# Mutating a minibinder against a DJ-1/PfpI family protein

The target, from Chromobacterium vaccinii: MTRDIAILLFDGFQLLDAAGPISVFECALRYRPGAYRLTPLTVGGGAARSSSGIALDSRPLSAMPAPDTVLVAGGEGAPSALGCGETLAYLRRCASASRRVVSVCTGAFLLAEAGLLDGRRATTHWAHSGELRE

The starting binder, 86 residues long: QDLADSVEILEIEEEKISEDTSLLKVKVRLKETGEEESAKLLVDEDKELIFAADDGIDNFINGNIINIPSGTNYALIAAIYAKLNQ

This is the structural model for those sequences.
Amino acid sequence: MTRDIAILLFDGFQLLDAAGPISVFECALRYRPGAYRLTPLTVGGGAARSSSGIALDSRPLSAMPAPDTVLVAGGEGAPSALGCGETLAYLRRCASASRRVVSVCTGAFLLAEAGLLDGRRATTHWAHSGELRE
Amino acid sequence: QDLADSVEILEIEEEKISEDTSLLKVKVRLKETGEEESAKLLVDEDKELIFAADDGIDNFINGNIINIPSGTNYALIAAIYAKLNQ
């Protein structure tokens, strides 16, 4: 069974936040051929430009309404993406319809803005995770 | 195959996060340098890769919401995955 992995981008995404995960899945495909299908997505499709100016082609969110996994890149463009209601609504739908919703780095702010982190533990785990490791 | 050969697995701890998700805590030795490194991988019930996890595991409150922190060593994660699937 092929799992659809959506890579959710926005203008100003951090290139490594997309390329790193893509490379790991690319490696995985050598051992499990056909297990994953990687699709970059943006709100309207087309070229998504990283903060370095390098662009990835993308499909619109409507092309993949219910991926197995959505992975949200972070980057300098994340503050502007927080204002995008369509992106936030997509993430909320994926939280209930997808097997996994994943954020990289500052992509977590999009998950937080969509309300997906509201179920975090009391202050001990979220606020003090670093202290417990100390 | 060459990527899998870059690491030697020293320890694996598996912690079940949910019925269909496990966190693998893997300690390896890098064959090129002899140094030890650790990484965390999220896998499903078939040991298929869900993705890398690190200190962001503290953000997995609901089981299907995952955060991957900055600084994740994707090359190491790929090498470990390759080794585990040899």

The target site combines a largely nonpolar helical patch (Pro21, Val24, Phe25), a strand running from Arg100 to Val104, and the positive side chains of Arg3, Arg32 and Arg99. The binder pairs its fifth strand with that target strand and lays its second helix across the patch.

All structures and binding outcomes here are computed, with none measured in an assay. Every mutation is in the binder, and each mutant is compared with the working design, the best so far.

## Aspartate in place of Glu48, leucine in place of Phe60

Problem: True or false: these mutations strengthen binding.

Solution: True, predicted binding improves. In its loop, the shorter Asp48 trades a salt bridge with target Arg3 for one with Arg32. Leu60, in the first helix, grazes target Arg120, where phenylalanine had no steady contact. Either could be responsible, and both enter the working design.

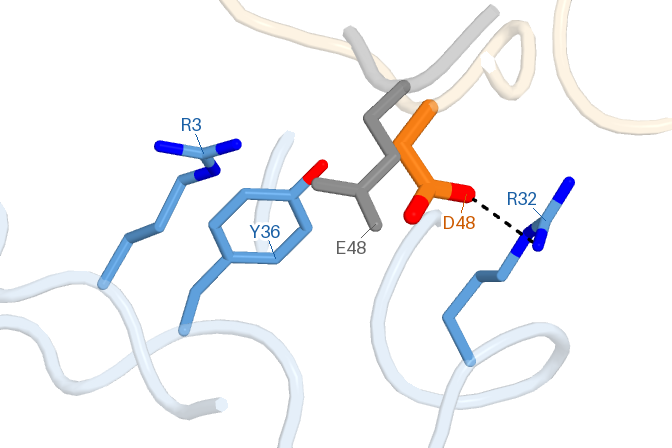
Aspartate in place of Glu48 near target Arg3 and Arg32, with the old side chain gray, the new one orange and target residues blue. Only one of the repeated predictions is pictured each time, with dashes for its possible hydrogen bonds; only those that persist from model to model count as bonds in the text.

## Glutamate in place of Asp46, threonine in place of Ile68

Problem: Is the binder improved by this pair?

Solution: It appears not; predicted binding worsens. Loop residue 46 loses its backbone hydrogen bond to target Arg32. On the fifth strand, Thr68 gives up packing against target Val102 and Val104 and backbone pairing with Cys105. A small polar side chain probably suits those valines poorly.

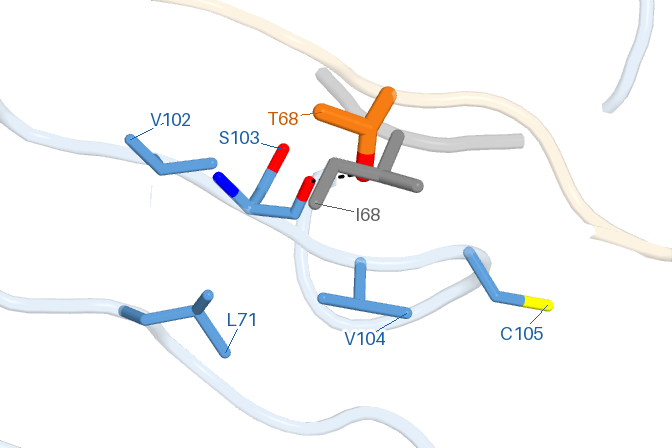
Threonine in place of Ile68, beside target Val102, Val104 and Cys105.

## Methionine in place of Phe51, asparagine in place of Asp58, methionine in place of Tyr74

Problem: Assess whether these mutations damage binding.

Solution: They do; modelled binding suffers badly. Met51, on the fourth strand, exchanges target Val102 for Pro21, Phe25 and Leu71. Residue 58 has no steady contact either way, and Met74, in the second helix, keeps tyrosine's partners. The contacts leave so large a drop unexplained.

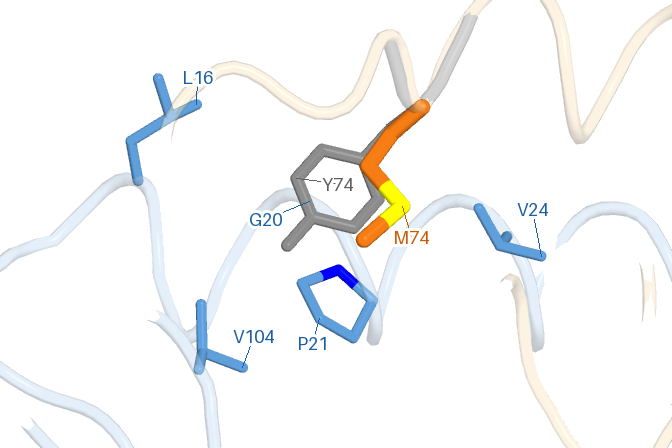
Methionine in place of Tyr74, by target Gly20, Pro21 and Val24.

## Glutamine in place of Leu42, glutamine in place of Asn85

Problem: Would you call this mutant a stronger or weaker binder?

Solution: Neither; it is predicted to be comparable, and the working design stands. On the third strand, Gln42 hydrogen-bonds to target Arg100, which leucine packed against. Gln85, in the second helix, stays against target Tyr31 but loses a hydrogen bond to Arg32.

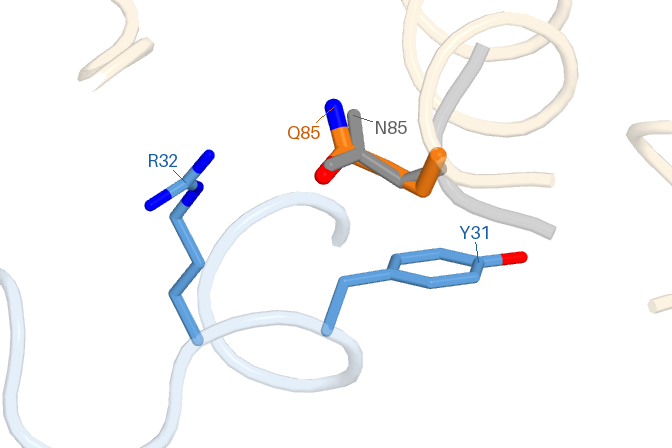
Glutamine in place of Asn85, near target Tyr31 and Arg32.

## Glycine in place of Lys47, methionine in place of Phe51, phenylalanine in place of Ala52

Problem: Tell me if this trio compromises binding.

Solution: It doesn't; it strengthens predicted binding, and all three are kept. On the fourth strand, alanine only brushed target Val24, whereas Phe52 packs against both Pro21 and Val24, plausibly covering more nonpolar surface. Met51 holds target Val102 and adds Phe25, while loop residue 47 still just grazes Arg32. Having also appeared in a much poorer mutant, Met51 is no guarantee of improvement.

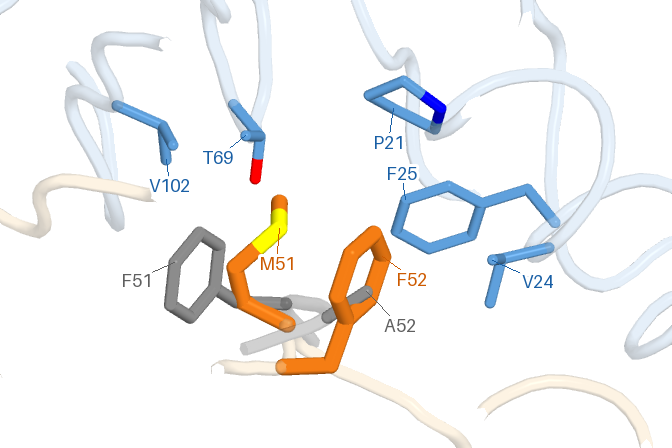
Methionine in place of Phe51 and phenylalanine in place of Ala52, with target Pro21, Val24, Phe25 and Val102.

## Tyrosine in place of Gly56, phenylalanine in place of Leu60, glutamine in place of Asn85

Problem: Is this mutant worse at binding than the working design?

Solution: No, they are computed to be comparable, and nothing is adopted. In the first helix, Tyr56 makes a new contact with target His125, while residue 60 remains peripheral. Gln85 preserves asparagine's contacts with target Tyr31 and Arg32.

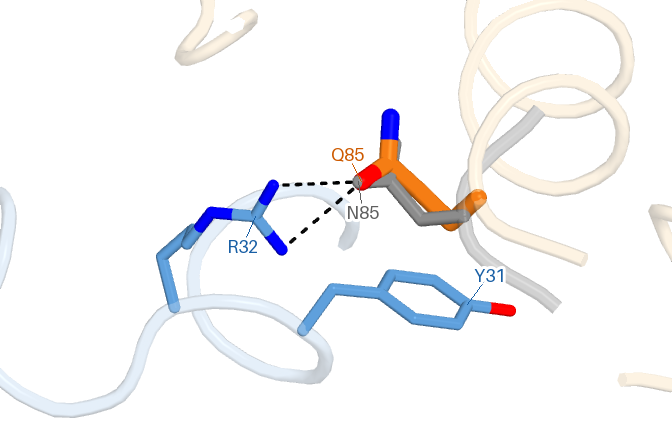
Glutamine in place of Asn85, alongside target Tyr31 and Arg32.

## Phenylalanine in place of Ile65, threonine in place of Tyr74

Problem: True or false: this pair strengthens binding.

Solution: False; predicted binding gets weaker. On the fifth strand, Phe65 adds target Ala95 and Val101 to its Leu116 contact. Thr74, however, no longer reaches target Leu16 or Pro21. Losing tyrosine's broad ring may outweigh the added packing.

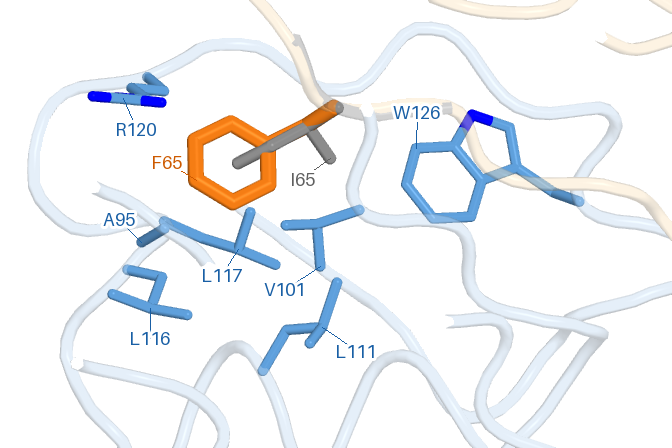
Phenylalanine in place of Ile65, among target Ala95, Val101 and Leu116.

## Asparagine in place of Asp48, glutamine in place of Ile77, arginine in place of Ala82

Problem: Do these mutations improve the binder?

Solution: It appears not; modelled binding worsens. Neutral Asn48 hydrogen-bonds to target Arg32 but forfeits aspartate's salt bridges, which in the working design reach both Arg3 and Arg32. In the second helix, Gln77 sets a polar group against target Val24, and Arg82 brings like charge near Arg30. Each is a plausible cost.

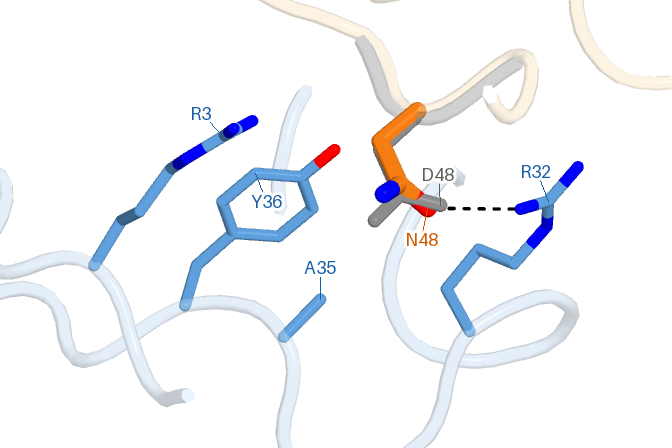
Asparagine in place of Asp48, near target Arg3 and Arg32.

## Glutamate in place of Asp44, glutamine in place of Leu49

Problem: Assess whether this pair damages binding.

Solution: It does; predicted binding suffers. Glu44, on the third strand, shifts its salt bridging from target Arg3 to Arg99 and Arg100. Loop residue Gln49 hydrogen-bonds to target Arg3 and Arg99 but loses leucine's packing against Phe25 and backbone bond to Tyr36. The new polar contacts apparently fail to compensate.

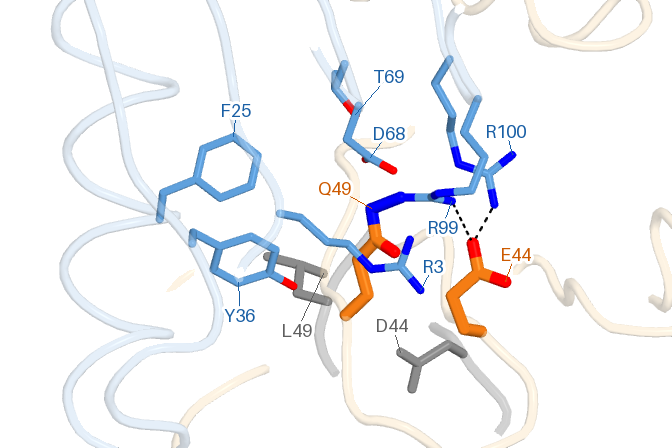
Glutamine in place of Leu49 and glutamate in place of Asp44, with target Arg3, Phe25, Tyr36, Arg99 and Arg100.

## Asparagine in place of Phe52, glutamine in place of Asn62

Problem: Would these mutations make a stronger or weaker binder?

Solution: Much weaker, by prediction. Asn52 merely skims target Val24, where phenylalanine packed against it and Pro21, so a nonpolar anchor is probably lost. Gln62, in the first helix, leaves target Arg120 and hydrogen-bonds to the backbone of Asp118.

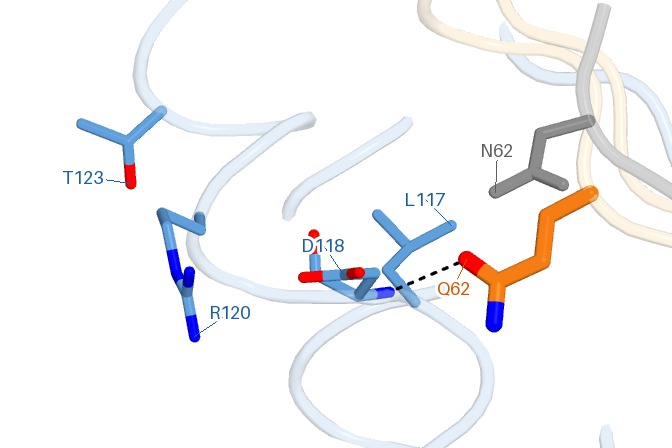
Glutamine in place of Asn62, near target Asp118 and Arg120.

## Aspartate in place of Asn59, alanine in place of Ile66, glutamine in place of Asn85

Problem: Tell me if this mutant's binding is compromised.

Solution: It isn't; computed binding strengthens, and this becomes the working design. Ala66, on the fifth strand, loses packing against target Val102 but keeps its backbone pairing and adds a hydrogen bond to Ser103. Binder Met51 gains target Leu71 and Leu60 gains Arg100, so the smaller residue may let its neighbors settle closer. Asp59, in the first helix, brushes target Trp126, and residue 85 keeps its contacts. No single mutation can claim the gain.

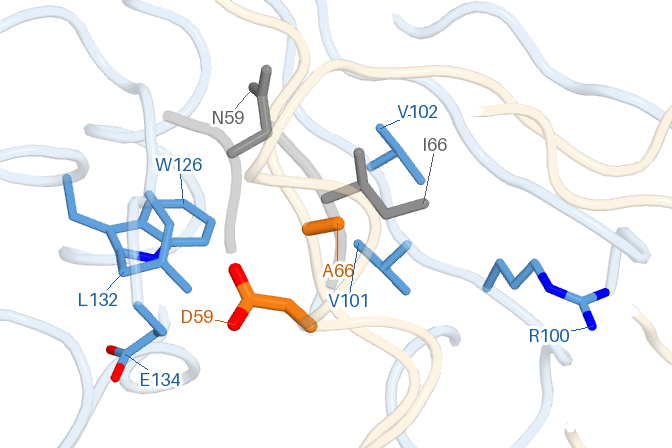
Alanine in place of Ile66 and aspartate in place of Asn59, with target Val101, Val102 and Trp126.

## Arginine in place of Asp2, valine in place of Leu42

Problem: Does this mutant bind worse than the working design?

Solution: Yes, it is predicted to. Loop residue 2 loses a faint contact with target Tyr31, and residue 42 only grazes Arg100 either way. Binder Leu49 and Met51 both lose target Phe25, though the local contacts don't show why.

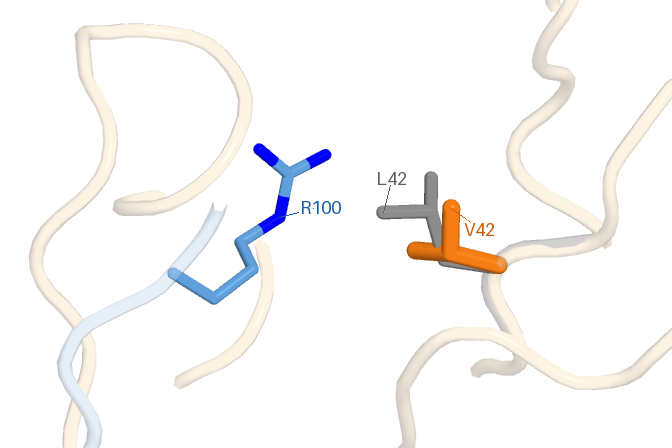
Valine in place of Leu42, near target Arg100.

## Glutamate in place of Asp55, tryptophan in place of Ala78

Problem: True or false: these larger side chains strengthen binding.

Solution: False; modelled binding weakens. Glu55, in the first helix, newly meets target His125, while Trp78 packs against Cys27 as alanine did. Binder Tyr81 loses its hydrogen bond to target Arg32, and binder Phe52 loses target Phe25. Tryptophan's bulk may be nudging the second helix aside.

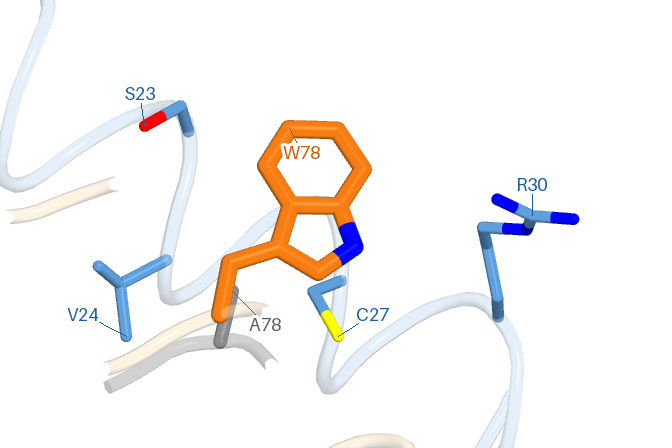
Tryptophan in place of Ala78, by target Val24, Cys27 and Arg30.

## Tyrosine in place of Thr21, arginine in place of Asp59

Problem: Is the binder improved by these mutations?

Solution: It appears not; predicted binding declines. Tyr21, on the second strand, gains packing and a hydrogen bond with target Arg99, while Arg59 loses aspartate's light touch on Trp126. Binder Leu49 loses target Phe25, and Ile50 moves from target Arg100 to Arg3. The cause remains unclear.

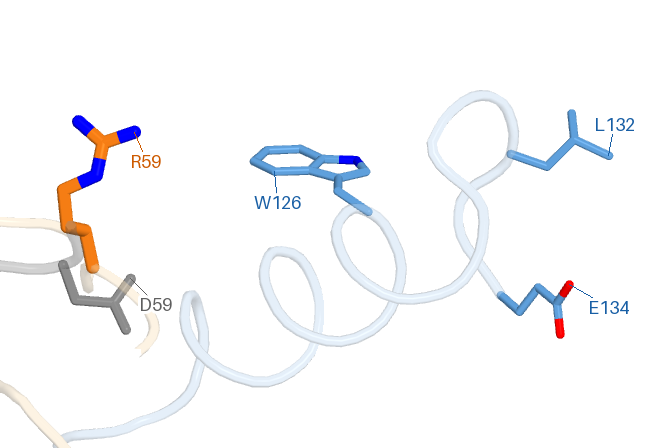
Arginine in place of Asp59, near target Trp126 and Glu134.

## Glutamine in place of Met51, glutamate in place of Asn67

Problem: Assess whether this pair harms binding.

Solution: It does; computed binding suffers. Gln51 keeps target Val102 and meets Arg100 but loses Phe25 and Leu71. On the fifth strand, Asn67 hydrogen-bonded to target Ser103 and Cys105 and packed against Trp126; glutamate makes only glancing contacts. Its extra length and charge probably fit that network poorly.

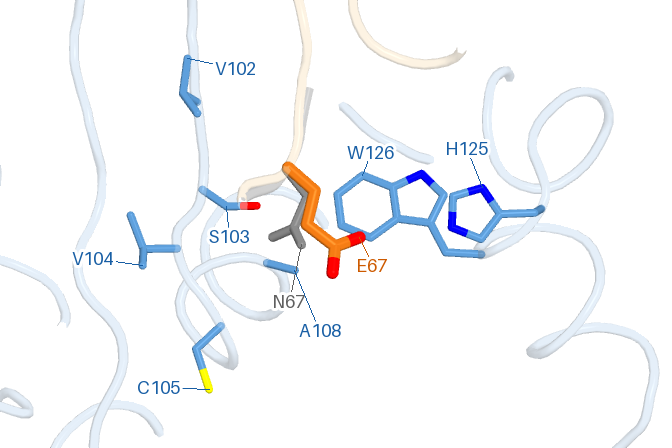
Glutamate in place of Asn67, with target Ser103, Cys105 and Trp126.

## Tyrosine in place of Phe52, isoleucine in place of Ala66

Problem: Would you expect a stronger or weaker binder from this pair?

Solution: The prediction is far weaker. Tyr52 keeps target Pro21 and Val24 but loses Phe25, perhaps because its hydroxyl suits the nonpolar patch poorly. Ile66 regains target Val102 but drops the extra hydrogen bond to Ser103, and binder Met51 and Leu60 lose the contacts that arrived with Ala66. Crowding may contribute.

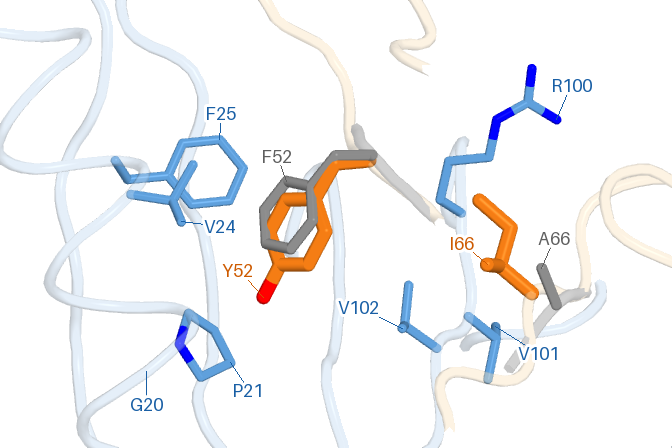
Isoleucine in place of Ala66 and tyrosine in place of Phe52, with target Pro21, Val24, Phe25 and Val102.

## Methionine in place of Ile50, lysine in place of Pro69, arginine in place of Tyr74

Problem: Tell me if these mutations compromise binding.

Solution: Yes, predicted binding is severely compromised, and the mutant cannot be placed reliably on the target. Previously, Ile50 on the fourth strand packed against target Arg100, loop residue Pro69 had no steady contact, and Tyr74 covered target Leu16, Gly20, Pro21 and Val24. A charge replacing that ring is a likely, though unproven, culprit.

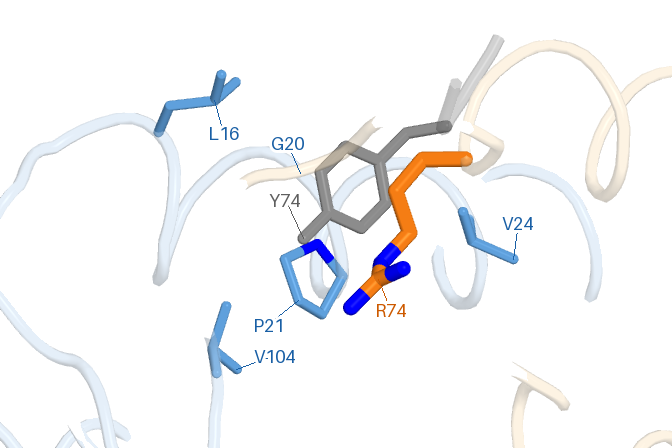
Arginine in place of Tyr74, overlaid on the working design's pose beside target Leu16, Gly20, Pro21 and Val24.

## What this target wants

The best design carries Gly47, Asp48, Met51, Phe52, Asp59, Leu60, Ala66 and Gln85. It is predicted to bind far better than the starting binder, with a confidently modelled interface.

Its sequence: QDLADSVEILEIEEEKISEDTSLLKVKVRLKETGEEESAKLLVDEDGDLIMFADDGIDDLINGNIANIPSGTNYALIAAIYAKLQQ

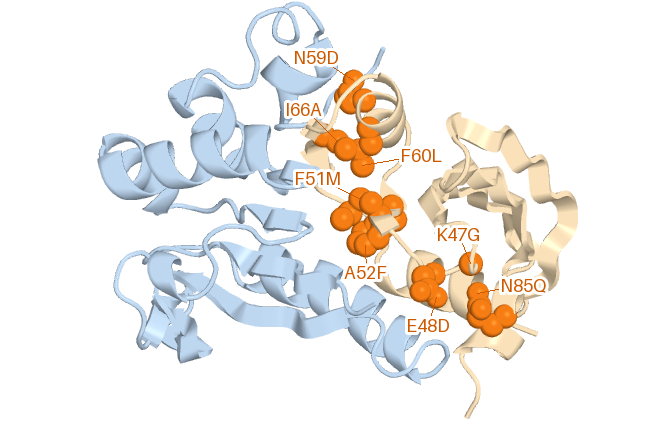
The final complex, with the target pale blue, the binder pale orange and side chains that differ from the start as orange spheres.

These mutations always came in groups, so preferences at single positions are inferences. The predictions favor nonpolar coverage of target Pro21, Val24 and Phe25 by binder Leu49, Met51, Phe52, Tyr74 and Ile77. Along the target strand, they favor intact backbone pairing, with a small Ala66, a hydrogen-bonding Asn67 and a nonpolar Ile68. Facing target Arg3 and Arg32, they favor short acidic side chains at binder positions 44, 46 and 48. Position 85 tolerates either asparagine or glutamine.

The predictions argue against replacing Phe52 or Tyr74, putting polar side chains at binder positions 49, 51, 68 or 77, adding bulk at 66 or 78, and placing positive charge near target Arg30.